User: The target is a DUF4326 domain-containing protein from Actinomycetes, possibly just one domain of it: MPRRHQKPSRHELKGWHKPPDSIVITRPSRFGNPYKVRPYGPYTAEEAAGLYERDLLAGGVESAPGRPPTTIEELRRRAGGLDVVCTCDLDAACHGDVILKYANT

The starting binder is a nanobody: DVQLQASGGGSVQAGGSLRLSCVASQNIDDFPILGWYRQVPGSQRERVALILAGREIYAGSVEGRFTISRDNAKNSIYLQMNNLKPEDSAVYYCRAFSRRSYWGQGTQVTVSS

In silico complex, binder last:
Amino acid sequence: MPRRHQKPSRHELKGWHKPPDSIVITRPSRFGNPYKVRPYGPYTAEEAAGLYERDLLAGGVESAPGRPPTTIEELRRRAGGLDVVCTCDLDAACHGDVILKYANT
Amino acid sequence: DVQLQASGGGSVQAGGSLRLSCVASQNIDDFPILGWYRQVPGSQRERVALILAGREIYAGSVEGRFTISRDNAKNSIYLQMNNLKPEDSAVYYCRAFSRRSYWGQGTQVTVSS
Repeated sequence: MPRRHQKPSRHELKGWHKPPDSIVITRPSRFGNPYKVRPYGPYTAEEAAGLYERDLLAGGVESAPGRPPTTIEELRRRAGGLDVVCTCDLDAACHGDVILKYANT
Repeated sequence: DVQLQASGGGSVQAGGSLRLSCVASQNIDDFPILGWYRQVPGSQRERVALILAGREIYAGSVEGRFTISRDNAKNSIYLQMNNLKPEDSAVYYCRAFSRRSYWGQGTQVTVSS
């Protein structure tokens, strides 16, 4: 069952490797959440994740202006069966929860 | 606009249980985030439990004791609170969020030793 992993902080990153069969979903990746969490934007973590899901269901998430939206079909193709790597606390809401759901259903 | 009506609060002894209900004026399927939050005077409103993408996410202080659930047919969300502690005393607010937040009016929970 695919899971979320938290990438370590910069000071703990030495020697760390992302898990096998995983995909990084943080910005600037195409799967990054354009809805920024405080203090870098106006949203709480759950709001940012909720807006990601809303956009995904409405036809896709525009990760950057002028780029084609990320769709559910792209998530299935590129992230299906993979764990996801983000920086969010594992007990917090994250757009990674949305990706895991829609890539695998 | 969306209206949320919270109920089910009350006074209970420590170790007791309460079930909070929140009825929405429109279909709760429209909201990526449905949740319960609580606030004590002088503090910020804090997340207690929410549903996102089919995942139930709990504050660590309530995990294992509280259960969030929903009933789409009744446009309702619920919070089952078991093994209540005095530190759970607060006003509890339900929330629905898609583009902006809609909040219930609050329901007081008071847990005495």

Where do they meet?

Expert: Mainly on a helical face of the target that includes Glu46, Glu47, Gly50, Leu51, Arg54 and Asp97, and on a neighbouring loop from Leu90 to Cys94. All structures and binding outcomes here are computed, not measured. Numbering is sequential along each chain, with no antibody scheme.

User: At the start, the binder's CDR2 Ile57 touches target Ala93, and its CDR3 Arg99 lies near target Arg54. What do Ile57→Phe and Arg99→Asn do together?

Expert: The pair is predicted to be helpful, and this design becomes the baseline. Phe57 spreads over the target's Ala92, Ala93 and Asp97, while Asn99 only grazes its Leu51 and Arg54. Wider packing and relief of a like-charge repulsion could both contribute, but this design cannot separate them.

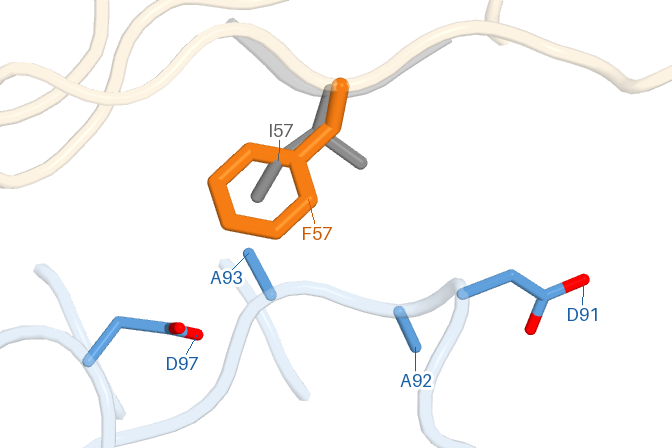
Ile57→Phe beside target Ala92, Ala93 and Asp97, with the old side chain gray, the new one orange and target residues blue. Each close-up shows one of several predicted models, with close polar atoms joined by dashes; the description keeps to bonds found in a majority of the models.

User: The binder's CDR3 Arg100 has no lasting contact with the target. What about Arg100→Glu?

Expert: It is predicted to be harmless, with no real gain, so the baseline stays. Glu100 makes no lasting contact either, which probably explains why reversing the charge matters so little.

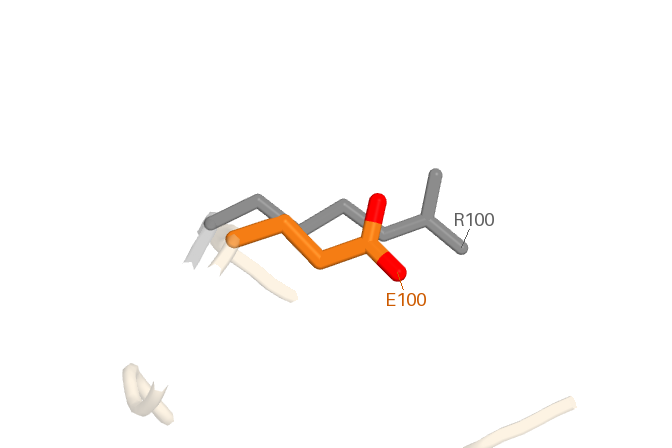
Arg100→Glu, with no target residue near enough to draw.

User: Phe97, in the binder's CDR3, rests against target Glu47 and Leu51. How does Phe97→Leu fare?

Expert: It is a far poorer predicted binder. Leu97 keeps Glu47 but loses Leu51, and the binder's Arg95 stops packing against Glu47. Leucine is still hydrophobic, but apparently lacks the ring's reach and breadth.

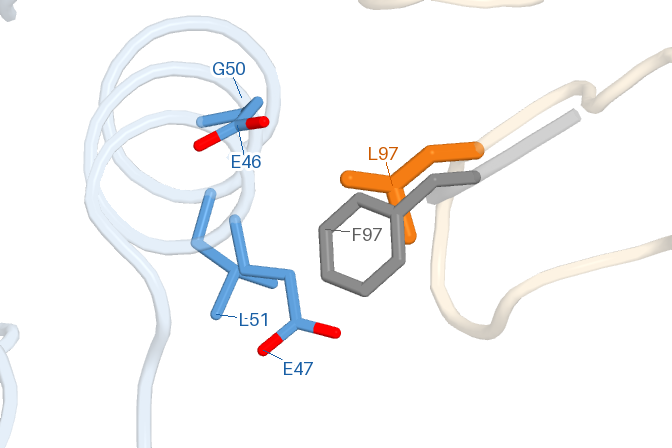
Phe97→Leu near target Glu47 and Leu51.

User: The binder's CDR2 Leu50 lies against target Glu46. And Leu50→Phe?

Expert: That is predicted to boost binding and joins the baseline. Phe50 touches both Glu46 and Ala93 on the target, so the larger ring seems to bridge helix and loop. The binder's framework Arg47 also settles against Glu46, although its Phe57 slips off target Asp97.

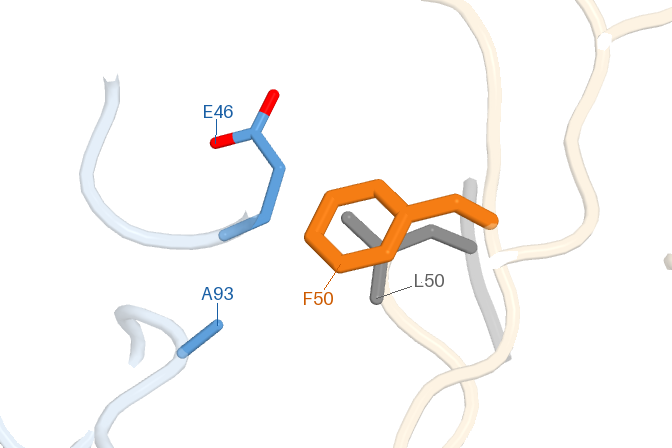
Leu50→Phe with target Glu46 and Ala93.

User: The binder's Phe57 now covers target Ala92 and Ala93. What happens with the reversal Phe57→Ile?

Expert: It scores far below the baseline, and the binder has no reliable modelled placement. Since Asn99 is still present, the ring matters in its own right, probably because the loop's small alanines offer a surface that suits a broad side chain.

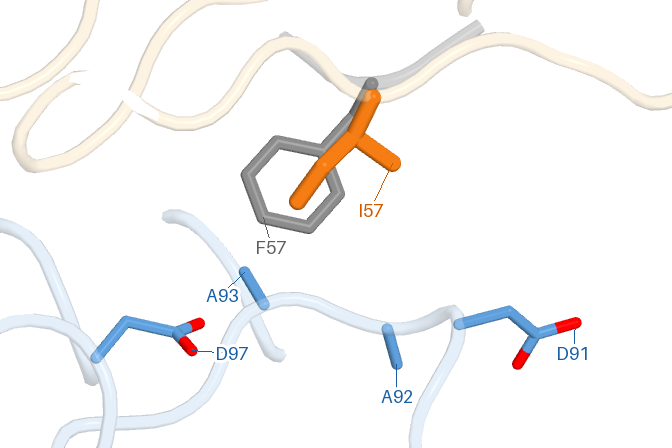
Phe57→Ile beside target Asp91, Ala92, Ala93 and Asp97.

User: The binder's CDR3 Arg95 forms a salt bridge with target Glu47. What does Arg95→Lys do?

Expert: It is expected to hurt. Lys95 hardly reaches Glu47, and the salt bridge is gone. Positive charge alone seems insufficient, as arginine is longer and can donate hydrogen bonds over a wider span.

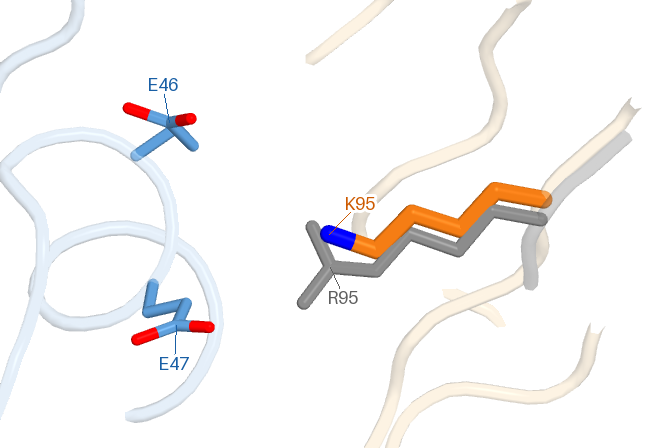
Arg95→Lys near target Glu46 and Glu47.

User: In the binder's CDR1, Ile33 sits against target Glu46 and Gly50. How about Ile33→Phe?

Expert: The change is predicted to be very harmful, and no dependable arrangement of the complex emerges. Glycine lets the binder come close to the helix, so there may be no room for a ring.

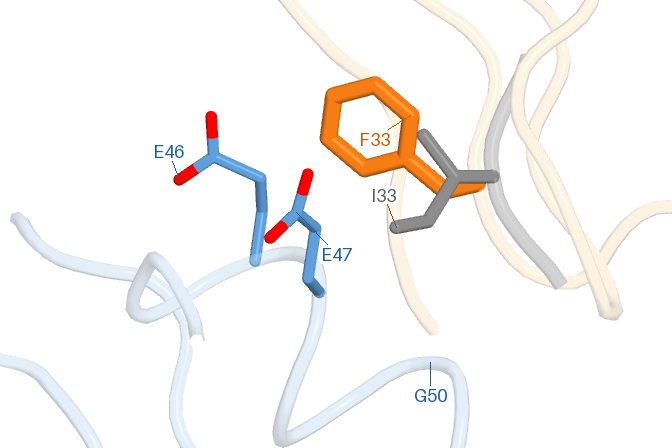
Ile33→Phe near target Glu46, Glu47 and Gly50.

User: And Ile33→His with Phe97→Asn, replacing the binder's contacts with target Glu46 and Gly50, and with Glu47 and Leu51?

Expert: This design is a much poorer predicted binder, with its position on the target uncertain. Histidine may crowd the helix and asparagine may leave Leu51 uncovered, but neither can be blamed individually here.

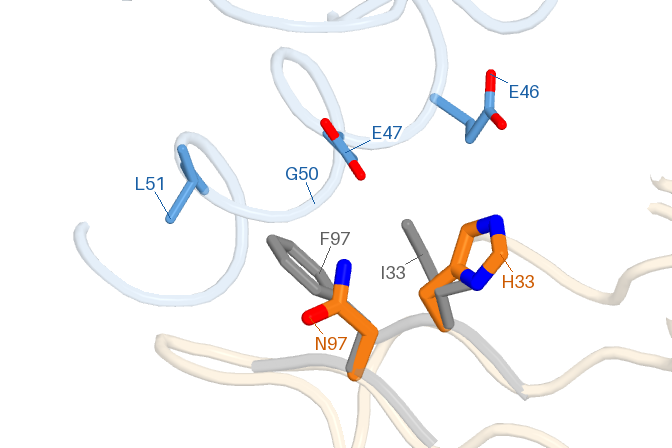
Ile33→His and Phe97→Asn laid onto the earlier pose, with target Glu46, Glu47, Gly50 and Leu51.

User: What about Ile33→Val, at that same binder position facing target Glu46 and Gly50?

Expert: It scores above the baseline and replaces it. Val33 touches only Glu46, but the binder's framework Tyr37 regains a hydrogen bond to that glutamate, and its Arg95 regains a salt bridge to it, both present at the start. Trimming one carbon plausibly lets these polar partners settle more closely.

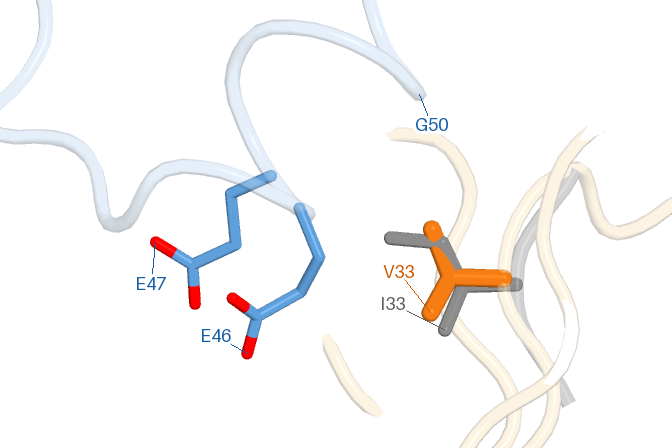
Ile33→Val near target Glu46, Glu47 and Gly50.

User: With Val33 in place, the binder's Phe57 still lies on target Ala92 and Ala93. How does Phe57→Ile fare now?

Expert: It is again predicted to diminish binding sharply. This time the contacts can be read: Ile57 keeps Ala93 but misses Ala92, supporting the idea that the ring's wider coverage counts.

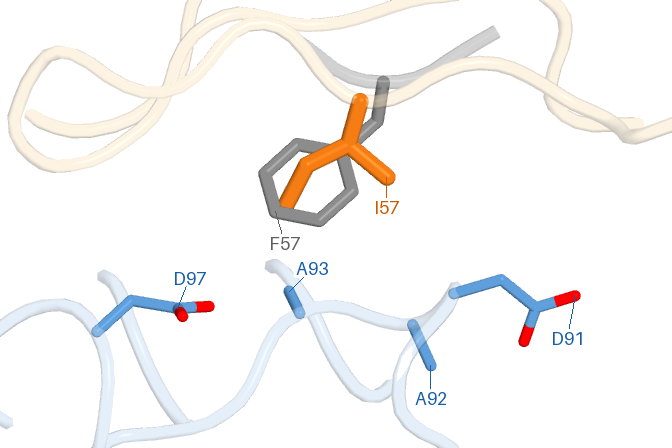
Phe57→Ile by target Asp91, Ala92, Ala93 and Asp97.

User: The binder's CDR1 Pro32 nestles against target Gly50, Glu53 and Arg54. What comes of Pro32→Thr?

Expert: It scores about level with the baseline, so proline stays. Thr32 keeps those contacts and adds a hydrogen bond to the Gly50 backbone. A new hydrogen bond need not pay, perhaps because it merely replaces one to water.

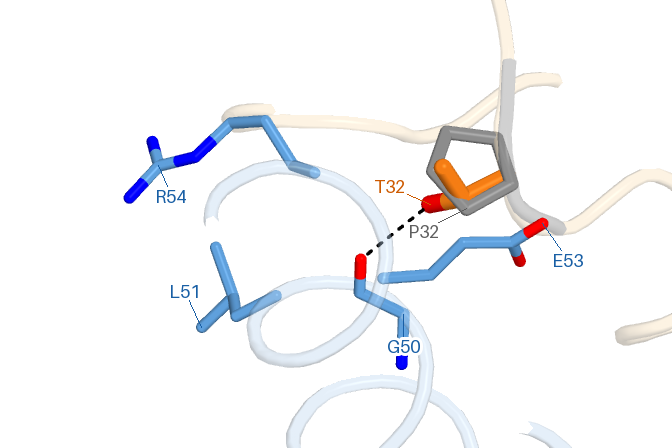
Pro32→Thr with target Gly50, Leu51, Glu53 and Arg54.

User: The binder's Phe50 touches target Glu46 and Ala93. Its CDR2 Arg55 forms a salt bridge with target Asp97 and a hydrogen bond to the Leu90 backbone, though it sits near the like-charged Arg4. What about Phe50→Asp with Arg55→Ile?

Expert: Together they are expected to hurt badly, and the binder finds no convincing placement. Aspartate would bring negative charge toward Glu46, while isoleucine cannot make either polar bond. Either could be responsible, or both.

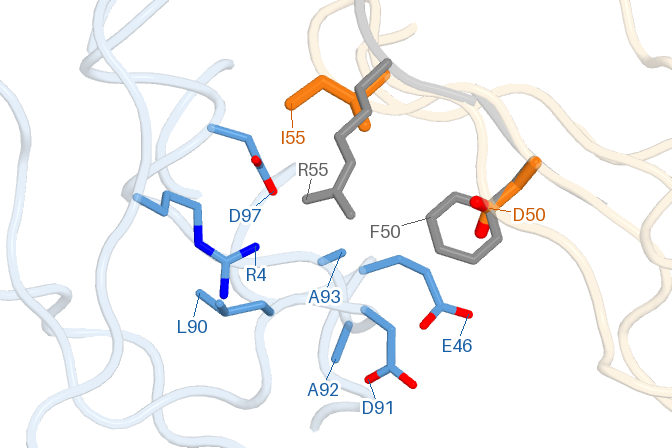
Phe50→Asp and Arg55→Ile laid onto the earlier pose, with target Arg4, Glu46, Leu90, Ala93 and Asp97.

User: The binder's CDR2 Leu52 touches target Ala49. How does Leu52→Phe do?

Expert: It scores far below the baseline. Phe52 touches the target's Ala49, Gly50, Ala93, Asp97 and Val98, yet the binder's Pro32 loses target Arg54, and its Ala53 loses target Val98 and Lys101. The ring probably acts as a wedge, gaining contacts at its neighbours' expense.

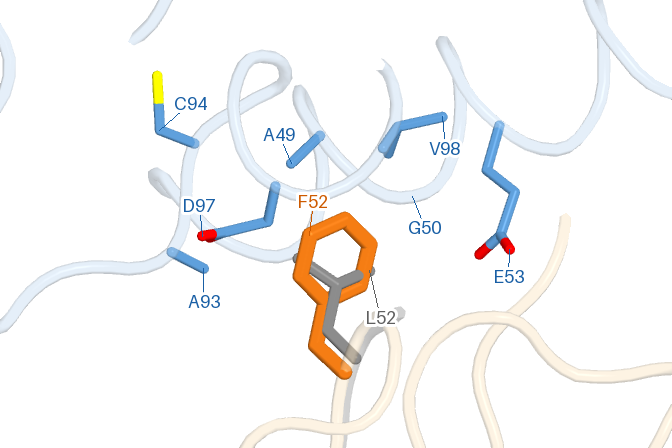
Leu52→Phe among target Ala49, Gly50, Ala93, Asp97 and Val98.

User: What about Phe97→Glu, where the binder's ring meets target Glu47 and Leu51?

Expert: That is predicted to be very harmful, leaving no trustworthy model of the complex. It gives up the ring's packing and would put a negative charge beside Glu47, and both are likely costs.

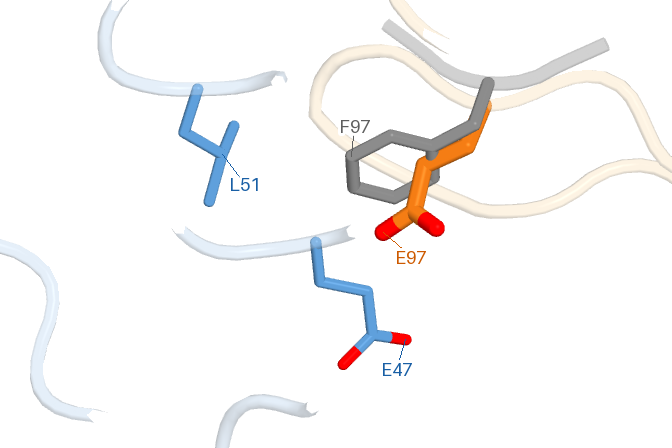
Phe97→Glu beside target Glu47 and Leu51.

User: The binder's CDR2 Ala53 tucks against target Asp97, Val98 and Lys101. What is the effect of Ala53→Gly?

Expert: It is predicted to diminish binding greatly. Gly53 only brushes the target's Glu53, Asp97 and Lys101, and loses Val98. The methyl group seems to fill a small hollow, and glycine may also loosen the loop.

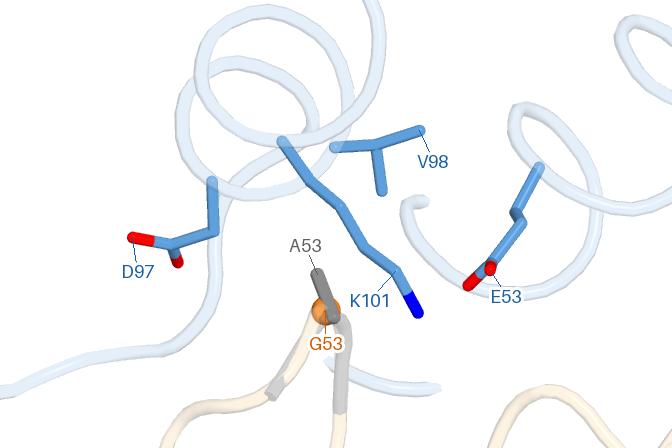
Ala53→Gly near target Glu53, Asp97, Val98 and Lys101.

User: The binder's Val33 rests on target Glu46. And Val33→His?

Expert: The result is a far poorer predicted binder with no well-defined placement. Histidine is the only change this time, and like phenylalanine, it is probably too bulky so near the helix.

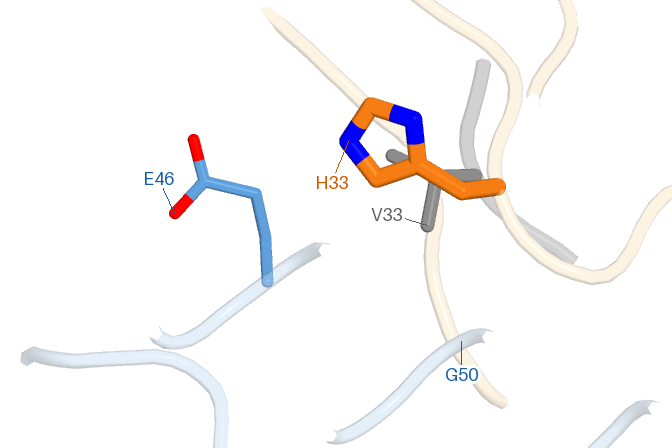
Val33→His near target Glu46 and Gly50.

User: In the binder's CDR3, Phe97 covers target Glu47 and Leu51, while Ser98 skims Leu51 and Arg54. What do Phe97→Pro and Ser98→Lys do?

Expert: The pair is expected to hurt severely, and how it would sit on the target is unresolved. Proline removes the aromatic surface and restricts the backbone, while lysine could repel Arg54. Their separate effects are unknown.

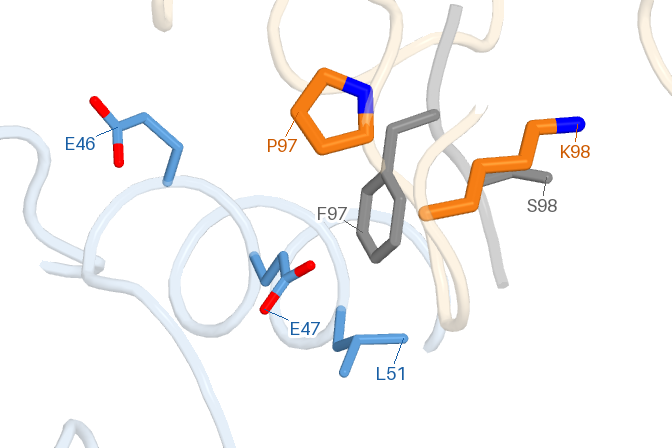
Phe97→Pro and Ser98→Lys with target Glu46, Glu47 and Leu51.

User: How about Phe97→Lys, again at the binder's contact with target Glu47 and Leu51?

Expert: It scores far below the baseline. The binder is modelled in a different pose, where Lys97 touches target Pro2 and forms a salt bridge with target Asp83. Pairing with Glu47 might seem natural, but the charge apparently cannot replace the ring's packing.

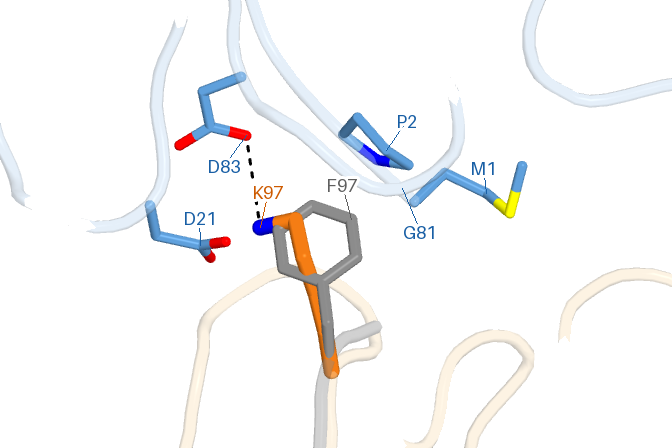
Phe97→Lys with the old binder laid onto the new pose, near target Met1, Pro2 and Asp83.

User: Which design is best overall?

Expert: The one carrying Ile33→Val, Leu50→Phe, Ile57→Phe and Arg99→Asn. It is a far better predicted binder than the start, with a confidently modelled interface: DVQLQASGGGSVQAGGSLRLSCVASQNIDDFPVLGWYRQVPGSQRERVAFILAGREFYAGSVEGRFTISRDNAKNSIYLQMNNLKPEDSAVYYCRAFSNRSYWGQGTQVTVSS

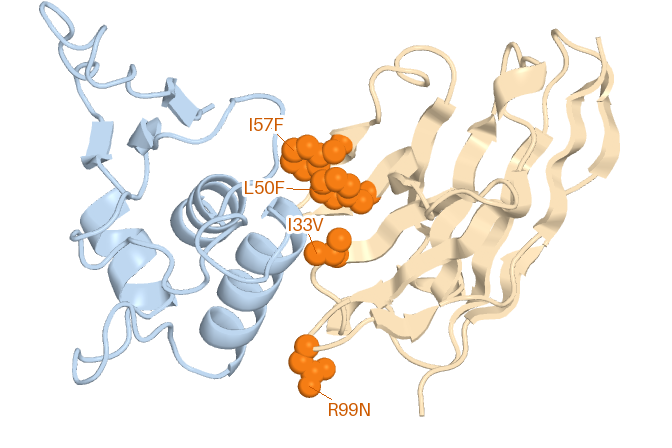
The whole final complex, with the target pale blue, the binder pale orange and side chains that differ from the start as orange spheres.

User: What does this target want from a binder?

Expert: The predictions favor aromatic rings at three binder positions: Phe97 over target Glu47 and Leu51, Phe57 over Ala92 and Ala93, and Phe50 between Glu46 and Ala93.

They also favor polar partners for the target's acids. The binder's Arg95 pairs with Glu46 and Glu47, and its Tyr37 and Arg47 engage Glu46. Its Arg55 pairs with target Asp97, though of these only Arg95 is changed alone.

The tight spots call for a close fit: valine at binder position 33, leucine at 52 and alanine at 53. Position 32 accepts proline or threonine, and 100 tolerates a charge reversal. Asn99 avoids placing a positive charge by target Arg54, but its own benefit is unproven.

The predictions argue against rings at binder positions 33 and 52, glycine at 53, lysine at 95, and giving up the phenylalanine at 57 or 97.